Side-chain replacements in a minibinder against a lasso peptide biosynthesis B2 protein

The target is a lasso peptide biosynthesis B2 protein from Chloracidobacterium, or possibly one domain of it.

Target sequence: MWVDVGKPSFFVWRQHPLGRIVDCLLWSGWLWFRVRRKTLLEVLDHLDRLPVRASAGAASPETIAQTARAIVRRLPRLGVGECLLRSLVIYAMLRCQQQTDISFVLGAGSLDGLGRPALHCWIEVNGQPLLETNNLGERFRVMFRHRMPRLTTLTP

Starting binder, 79 residues: MKKIKIKIEKKDGVTRITFYLPNGITIVWEIKDGKLTFVEASTDEPIELSPDELQQVLDALAEELGLPPNVRFDRFDFQ

The site on the target combines nonpolar residues, including Leu40, Leu84, Leu106, Leu119, Met143 and Phe144, with the positively charged Arg36, Arg141, Arg145 and Arg147. All structures and effects on binding described here are computed predictions, not measurements.

Each variant is made from and compared with the reference, the best design so far. Replaced residues always belong to the binder.

(1) This variant has isoleucine in place of Trp29 and methionine in place of Pro46. Trp29, on the third strand, lies against target Ala108, Ala118, Leu119 and Met143, while loop residue Pro46 meets target Val142. The main finding is that the pair greatly weakens the predicted interaction. No reliable bound arrangement emerges; lost aromatic surface or a looser loop could be responsible.

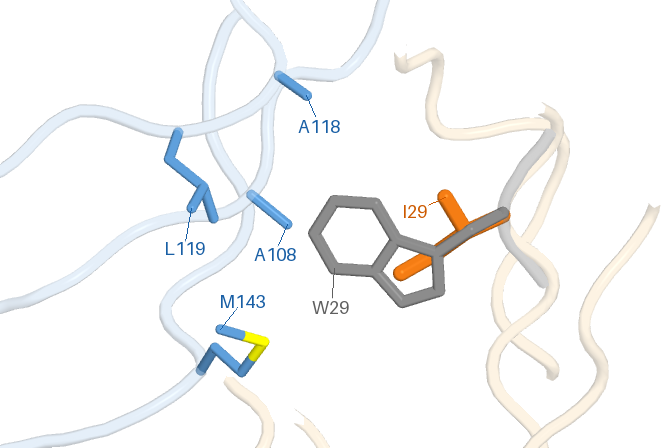
Isoleucine (orange) in place of binder Trp29 (gray), overlaid on the reference pose, with target Ala108, Ala118, Leu119 and Met143 (blue). The close-ups each come from a single predicted structure, whose polar contacts are dashed; the text counts only contacts that most of the models share.

(2) Lysine is in place of Asp74, a loop residue that touches target Val80 and forms a salt bridge with target Arg36. The modelled interface is much less stable after this replacement. The binder cannot be placed with confidence, probably because the new positive charge is repelled by this arginine-rich patch.

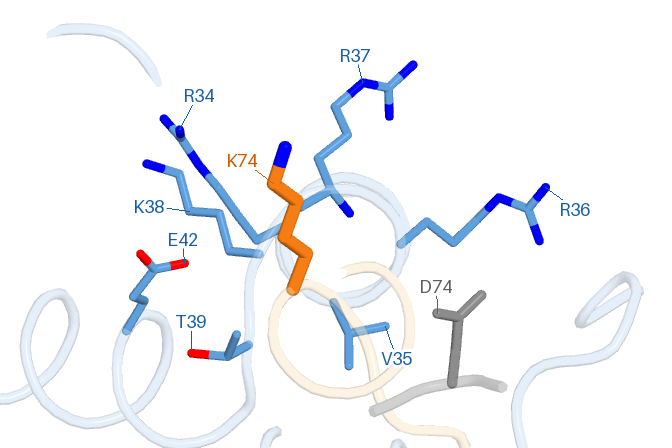
Lysine in place of binder Asp74, overlaid on the reference pose, with target Arg34, Arg36, Arg37 and Lys38.

(3) Isoleucine is in place of Phe38 and tryptophan in place of Gln79. Phe38, on the fourth strand, contacts target Ala108 and Gly109; the terminal Gln79 touches target Pro117 and hydrogen-bonds to target Cys83 and His120. The variant is classed as sharply lowering predicted affinity. Its position on the target is uncertain, and the effects of losing one ring and adding another cannot be separated.

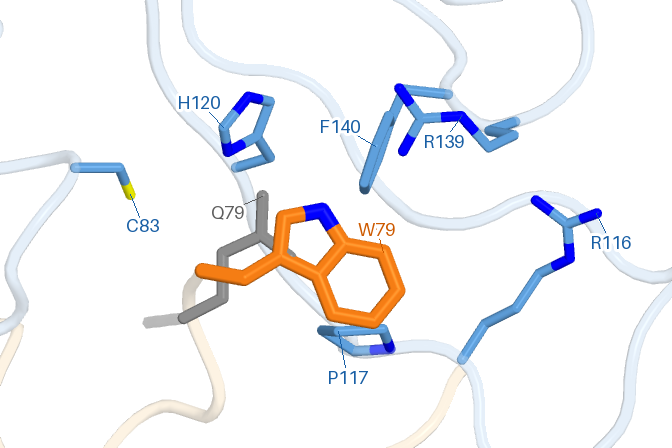
Tryptophan in place of binder Gln79, with target Cys83, Pro117, His120 and Phe140.

(4) Proline is in place of Ser50, which precedes the first helix and only grazes target Phe144. The change is predicted to hurt binding severely, and no dependable complex is obtained. So slight a contact does not explain this, but proline may distort the backbone beside binder Leu49, which hydrogen-bonds to the target.

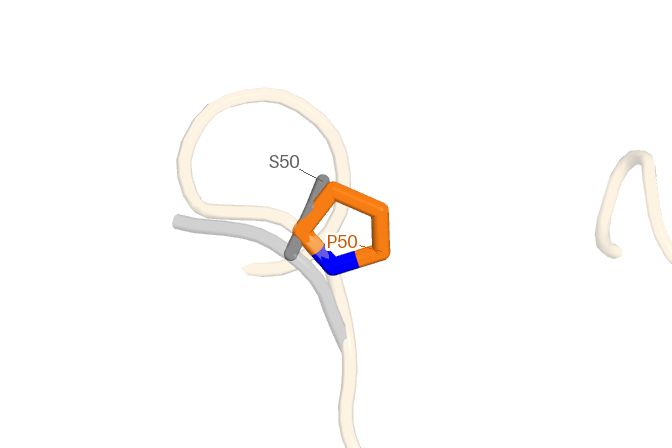
Proline in place of binder Ser50, overlaid on the reference pose, with no target residue near enough to draw.

(5) This variant has histidine in place of Lys35, methionine in place of Ile47, tryptophan in place of Leu49 and threonine in place of Gln79. Lys35, on the fourth strand, touches target Gly115; the other three form backbone hydrogen bonds with target Val142, Met143 and Cys83, respectively. Swapping in all four is expected to leave a far weaker binder. No trustworthy pose results, and no single replacement can be blamed.

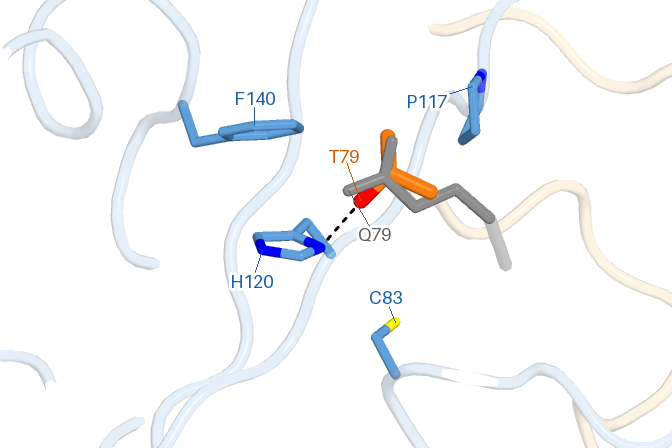
Threonine in place of binder Gln79, with target Cys83, Pro117, His120 and Phe140.

(6) Serine is in place of Leu49, a loop residue that rests against target Met143 and pairs with its backbone. The key point is that the computed interaction becomes much weaker. The model finds no convincing placement. Serine retains the backbone groups needed for pairing, so the loss of leucine's nonpolar bulk is the likelier cause.

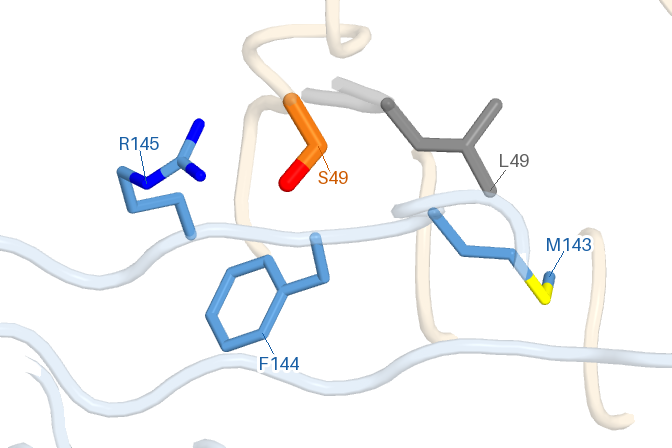
Serine in place of binder Leu49, with target Met143, Phe144 and Arg145.

(7) Serine is in place of Thr37, which contacts target Leu111 from the fourth strand. The interface is predicted to be more stable, and the variant becomes the reference. Ser37 keeps that contact, binder Glu45 gains a backbone hydrogen bond to target Arg141, and binder Ile47 shifts from target Arg141 to Met143. Binder Trp29 loses target Ala118 and Met143. Removing a methyl group may let the strand and adjoining loop settle more favorably.

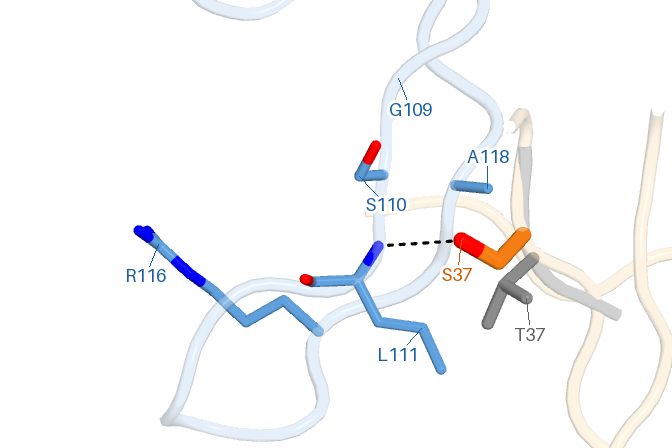
Serine in place of binder Thr37, with target Gly109, Ser110 and Leu111.

(8) Threonine is in place of Ile47, a loop residue that pairs with the backbone of target Val142 and lies against target Met143. The prediction marks this variant as strongly affinity-lowering. Thr47 scarcely reaches either residue, although binder Glu48 now touches target Val142. A smaller, more polar side chain probably fails to hold the loop against the target strand.

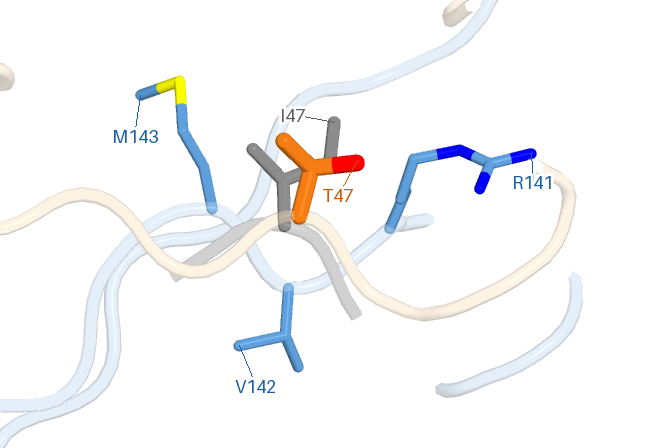
Threonine in place of binder Ile47, with target Arg141, Val142 and Met143.

(9) Lysine is in place of Val71 and proline in place of Asp77, both in the C-terminal loop. Val71 only brushes target Thr39, as Asp77 does target Pro117 and Leu119. The double change helps predicted binding and is carried forward. Pro77 gains a backbone hydrogen bond with target Leu119, while Lys71 remains marginal and binder Arg72 approaches the like-charged target Arg36. Proline may fix the loop in a shape suited to pairing, although its contribution is not isolated.

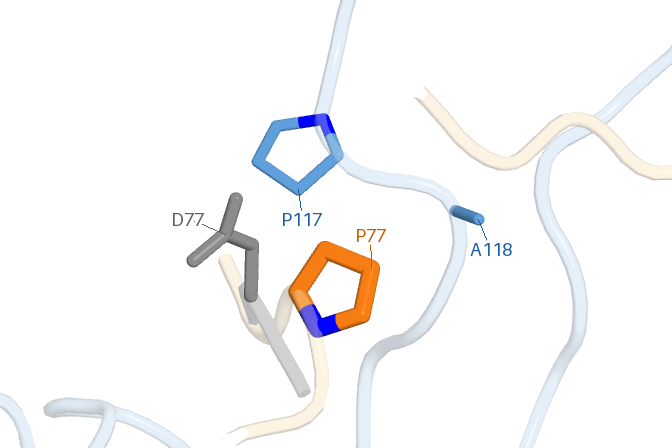
Proline in place of binder Asp77, with target Pro117 and Ala118.

(10) Tyrosine is in place of Glu48, a loop residue that forms salt bridges with target Arg145 and Arg147 and a backbone hydrogen bond with target Met143. Introducing tyrosine is expected to give a weaker binder. Tyr48 touches target Val142 and hydrogen-bonds to target Arg145, but the salt bridges and backbone bond disappear. A neutral ring apparently cannot match a carboxylate beside two arginines.

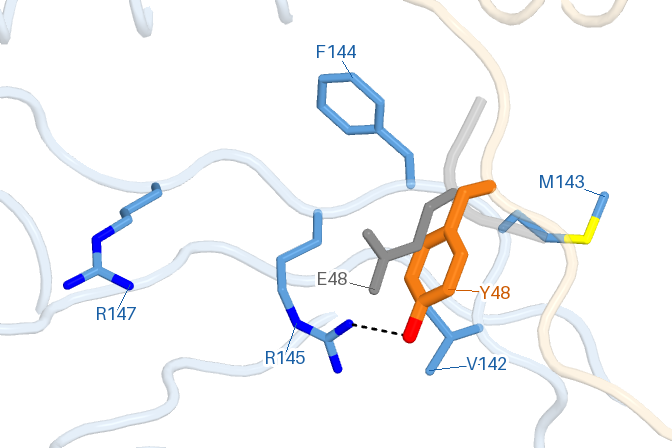
Tyrosine in place of binder Glu48, with target Val142, Met143, Arg145 and Arg147.

(11) This variant has glutamine in place of Thr43, tryptophan in place of Glu48, threonine in place of Pro77 and asparagine in place of Gln79. These loop residues bond, in order, to target Arg141; Met143, Arg145 and Arg147; Leu119; and Cys83 and Leu119. What stands out is a greatly weakened predicted interaction. No reliable complex is found. Lost charge pairing and a more flexible tail may both contribute.

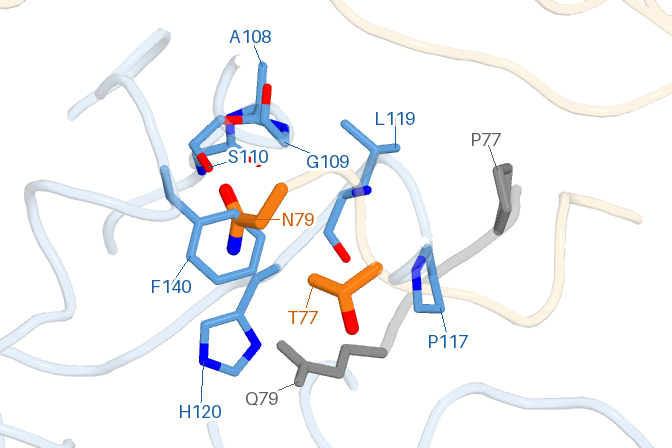
Asparagine in place of binder Gln79 and threonine in place of Pro77, overlaid on the reference pose, with target Pro117, Leu119, His120 and Phe140.

(12) Glycine is in place of Ile27, which meets target Met143 from the third strand, and tyrosine in place of Phe73, a loop residue against target Leu40 and Leu84. The resulting interface is computed to be less stable. Gly27 makes no lasting contact, and Tyr73 trades target Leu84 for Thr39. Lost nonpolar packing or a destabilized strand may outweigh gains elsewhere, including a salt bridge from binder Asp74 to target Arg36.

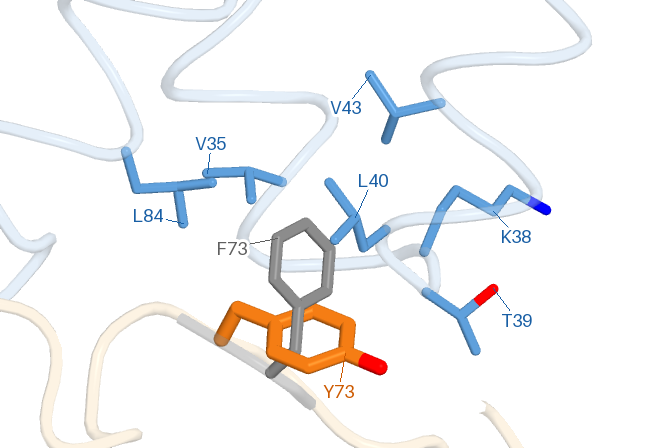
Tyrosine in place of binder Phe73, with target Thr39, Leu40 and Leu84.

(13) Serine is in place of Pro22, a loop residue without persistent target contact, and histidine in place of Asp74, which touches target Val35, Arg36 and Val80. The variant is classed as roughly preserving predicted affinity and is not adopted. Ser22 stays unengaged, while His74 keeps all three contacts and hydrogen-bonds to the backbone of target Val35. A negative charge therefore seems dispensable here.

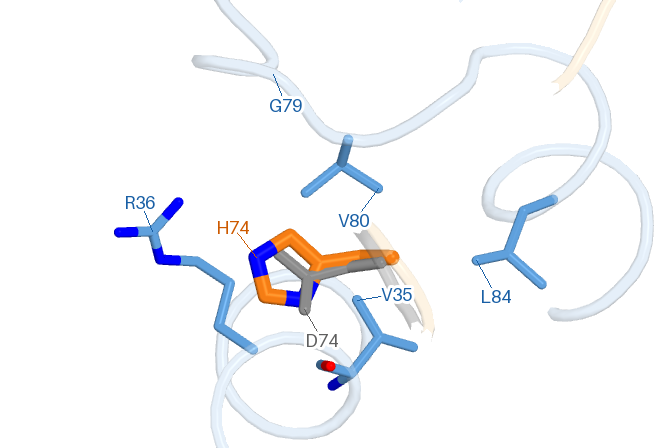
Histidine in place of binder Asp74, with target Val35, Arg36 and Val80.

(14) Serine is again in place of the noncontacting Pro22, now with phenylalanine in place of Trp29, which touches target Ala108 and Leu119. The change is about neutral for modelled binding, and the reference stands. Phe29 additionally reaches target Ala118 and Met143, but binder Phe38 and Ile47 lose their packing against that methionine, and binder Pro77 loses its backbone bond. Gains and losses plausibly cancel.

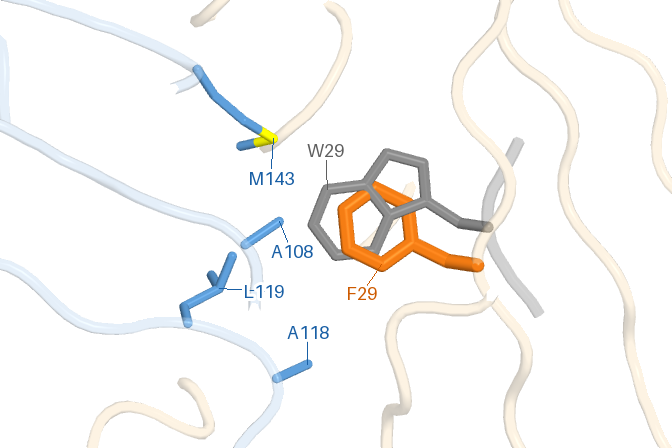
Phenylalanine in place of binder Trp29, with target Ala108, Ala118, Leu119 and Met143.

(15) This variant has phenylalanine in place of Trp29, serine in place of Glu40, histidine in place of Asp74 and leucine in place of Phe76. Trp29 and Asp74 have the contacts just described, loop residue Phe76 touches target Leu119, and Glu40, on the fourth strand, has no consistent target partner. Swapping in all four is expected to leave a stronger binder, which becomes the reference. Phe29 meets target Ala108 and Met143, His74 and Leu76 keep their predecessors' partners, and Ser40 stays unengaged. Binder Leu36 gains target Leu119, and binder Gln79 adds a backbone bond to target Glu82. Smaller nonpolar side chains may allow closer seating, but credit belongs to the combination.

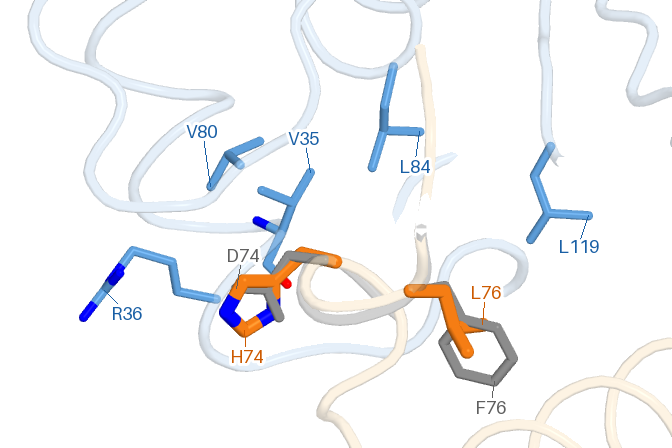
Histidine in place of binder Asp74 and leucine in place of Phe76, with target Val35, Arg36, Val80 and Leu119.

(16) This variant has tyrosine in place of both Phe29 and Gln79, glutamate in place of Ala41 and leucine in place of Lys71. Phe29 contacts target Ala108 and Met143, and Gln79 bonds to the backbone of target Glu82, Cys83, Pro117 and Leu119. Strand residue Ala41 grazes target Arg141; Lys71 has no stable contact. The central result is a much weaker predicted interaction. Glu41 forms a salt bridge with target Arg141, but Tyr29 hardly engages, and Tyr79 keeps only the Leu119 bond of those four while adding one to target Arg139. The losses probably outweigh the new polar contacts.

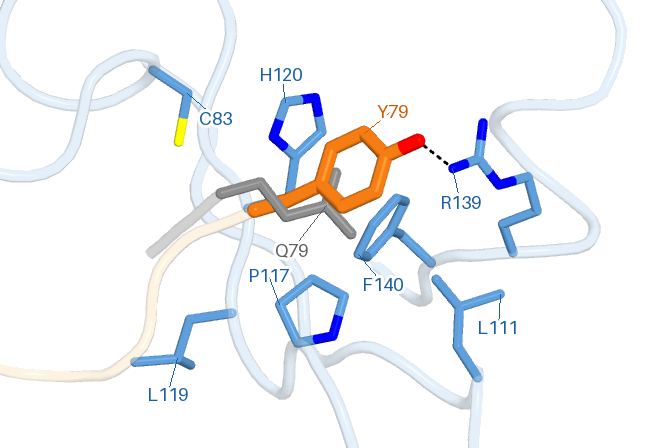
Tyrosine in place of binder Gln79, with target Cys83, Pro117, Leu119, His120 and Arg139.

(17) Methionine is in place of Leu36, a strand residue against target Ala118 and Leu119, and tyrosine in place of Leu54, which meets target Phe144 from the first helix. The modelled interface is far less stable afterward. Both positions keep their partners, and Tyr54 adds target Leu40, Leu41 and Leu106, yet binder Lys35 and Ser37 lose target Leu111. Extra bulk may lever the fourth strand away.

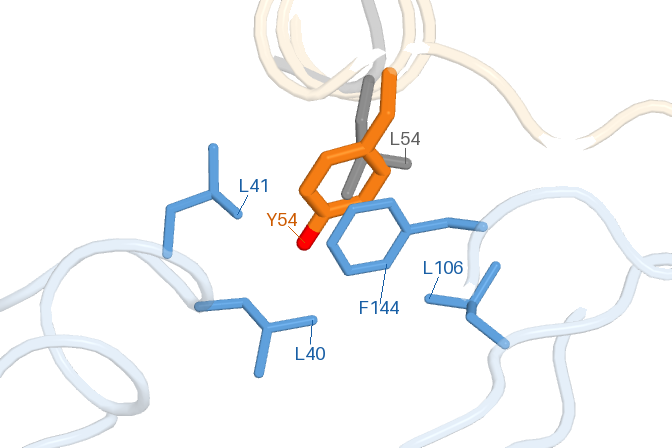
Tyrosine in place of binder Leu54, with target Leu40, Leu41, Leu106 and Phe144.

(18) Aspartate is in place of Phe73, which now contacts target Val35, Thr39, Leu40 and Leu84. The prediction rates this variant as approximately affinity-preserving, and the reference is kept. Asp73 retains target Thr39 and Leu40 and hydrogen-bonds to the latter's backbone. That bond, with new contacts from binder Leu54 and Lys71, may offset the missing ring.

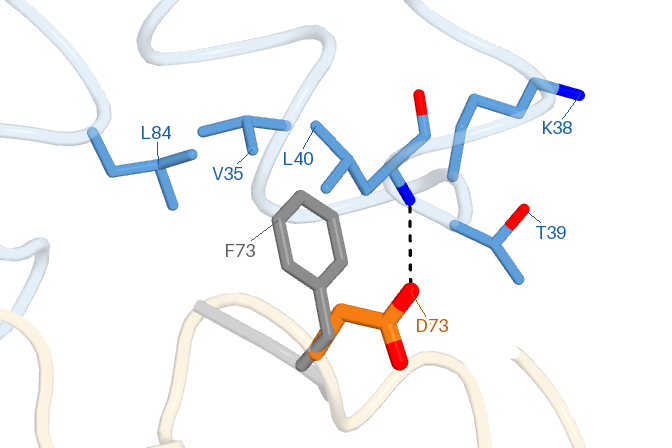
Aspartate in place of binder Phe73, with target Val35, Thr39, Leu40 and Leu84.

(19) This variant has glutamate in place of Thr43, leucine in place of Ile47, valine in place of Phe78 and arginine in place of Gln79. The first two bond to target Arg141 and Val142, respectively. Phe78 nestles among target Cys83, Leu84, Leu106, Leu119 and Cys121, beside the hydrogen bonds of binder Gln79. Together the replacements are expected to give a far weaker binder. Glu43 and Leu47 preserve the old contacts, whereas Val78 keeps only target Cys83 and Leu119, and Arg79 only target Cys83 and Pro117. The terminal pair is therefore the likelier cause.

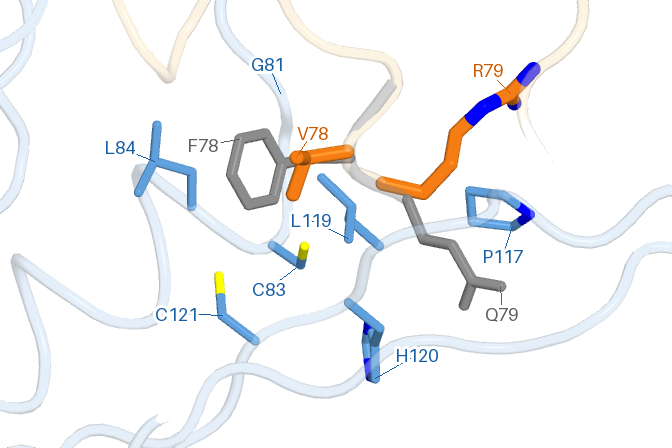
Arginine in place of binder Gln79 and valine in place of Phe78, with target Cys83, Leu84, Pro117, Leu119 and Cys121.

The best design is variant 15, predicted to bind far better than the starting binder and to form a confidently modelled interface. It carries Ser37 from variant 7, Lys71 and Pro77 from variant 9, and its own Phe29, Ser40, His74 and Leu76.

Final sequence: MKKIKIKIEKKDGVTRITFYLPNGITIVFEIKDGKLSFVSASTDEPIELSPDELQQVLDALAEELGLPPNKRFHRLPFQ

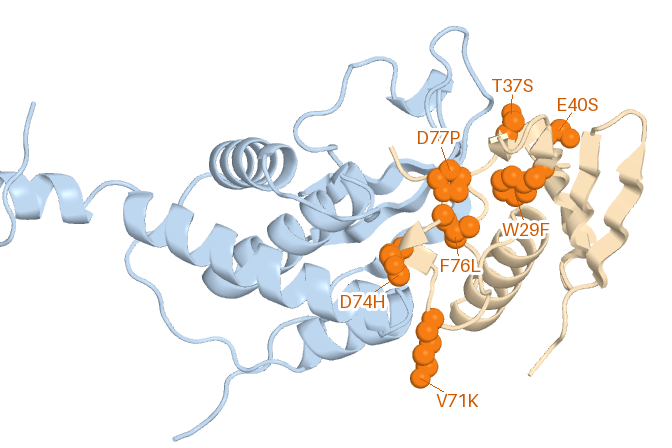
The final complex, with the target pale blue, the binder pale orange and side chains that differ from the start as orange spheres.

The predictions favor a binder that pairs with the target's backbone along two loops. In the first, nonpolar side chains at binder positions 47 and 49 cover target Met143, while glutamate at 48 faces target Arg145 and Arg147. In the second, binder Pro77, Phe78 and Gln79 combine backbone bonds with an aromatic ring set among target Leu84, Leu106 and Leu119. Every variant that replaces Gln79 fares much worse, although each also carries other replacements. On the binder's strands, the predictions favor a small serine at 37 beside target Leu111 and accept phenylalanine or tryptophan at 29. Position 73 tolerates aspartate, and 74 tolerates histidine.

In the binder, the predictions disfavor small polar residues at 47 or 49, tyrosine for the acid at 48, proline at 50 and lysine at 74. Added bulk also warrants caution, since new contacts in one place can coincide with lost packing and backbone bonds in another.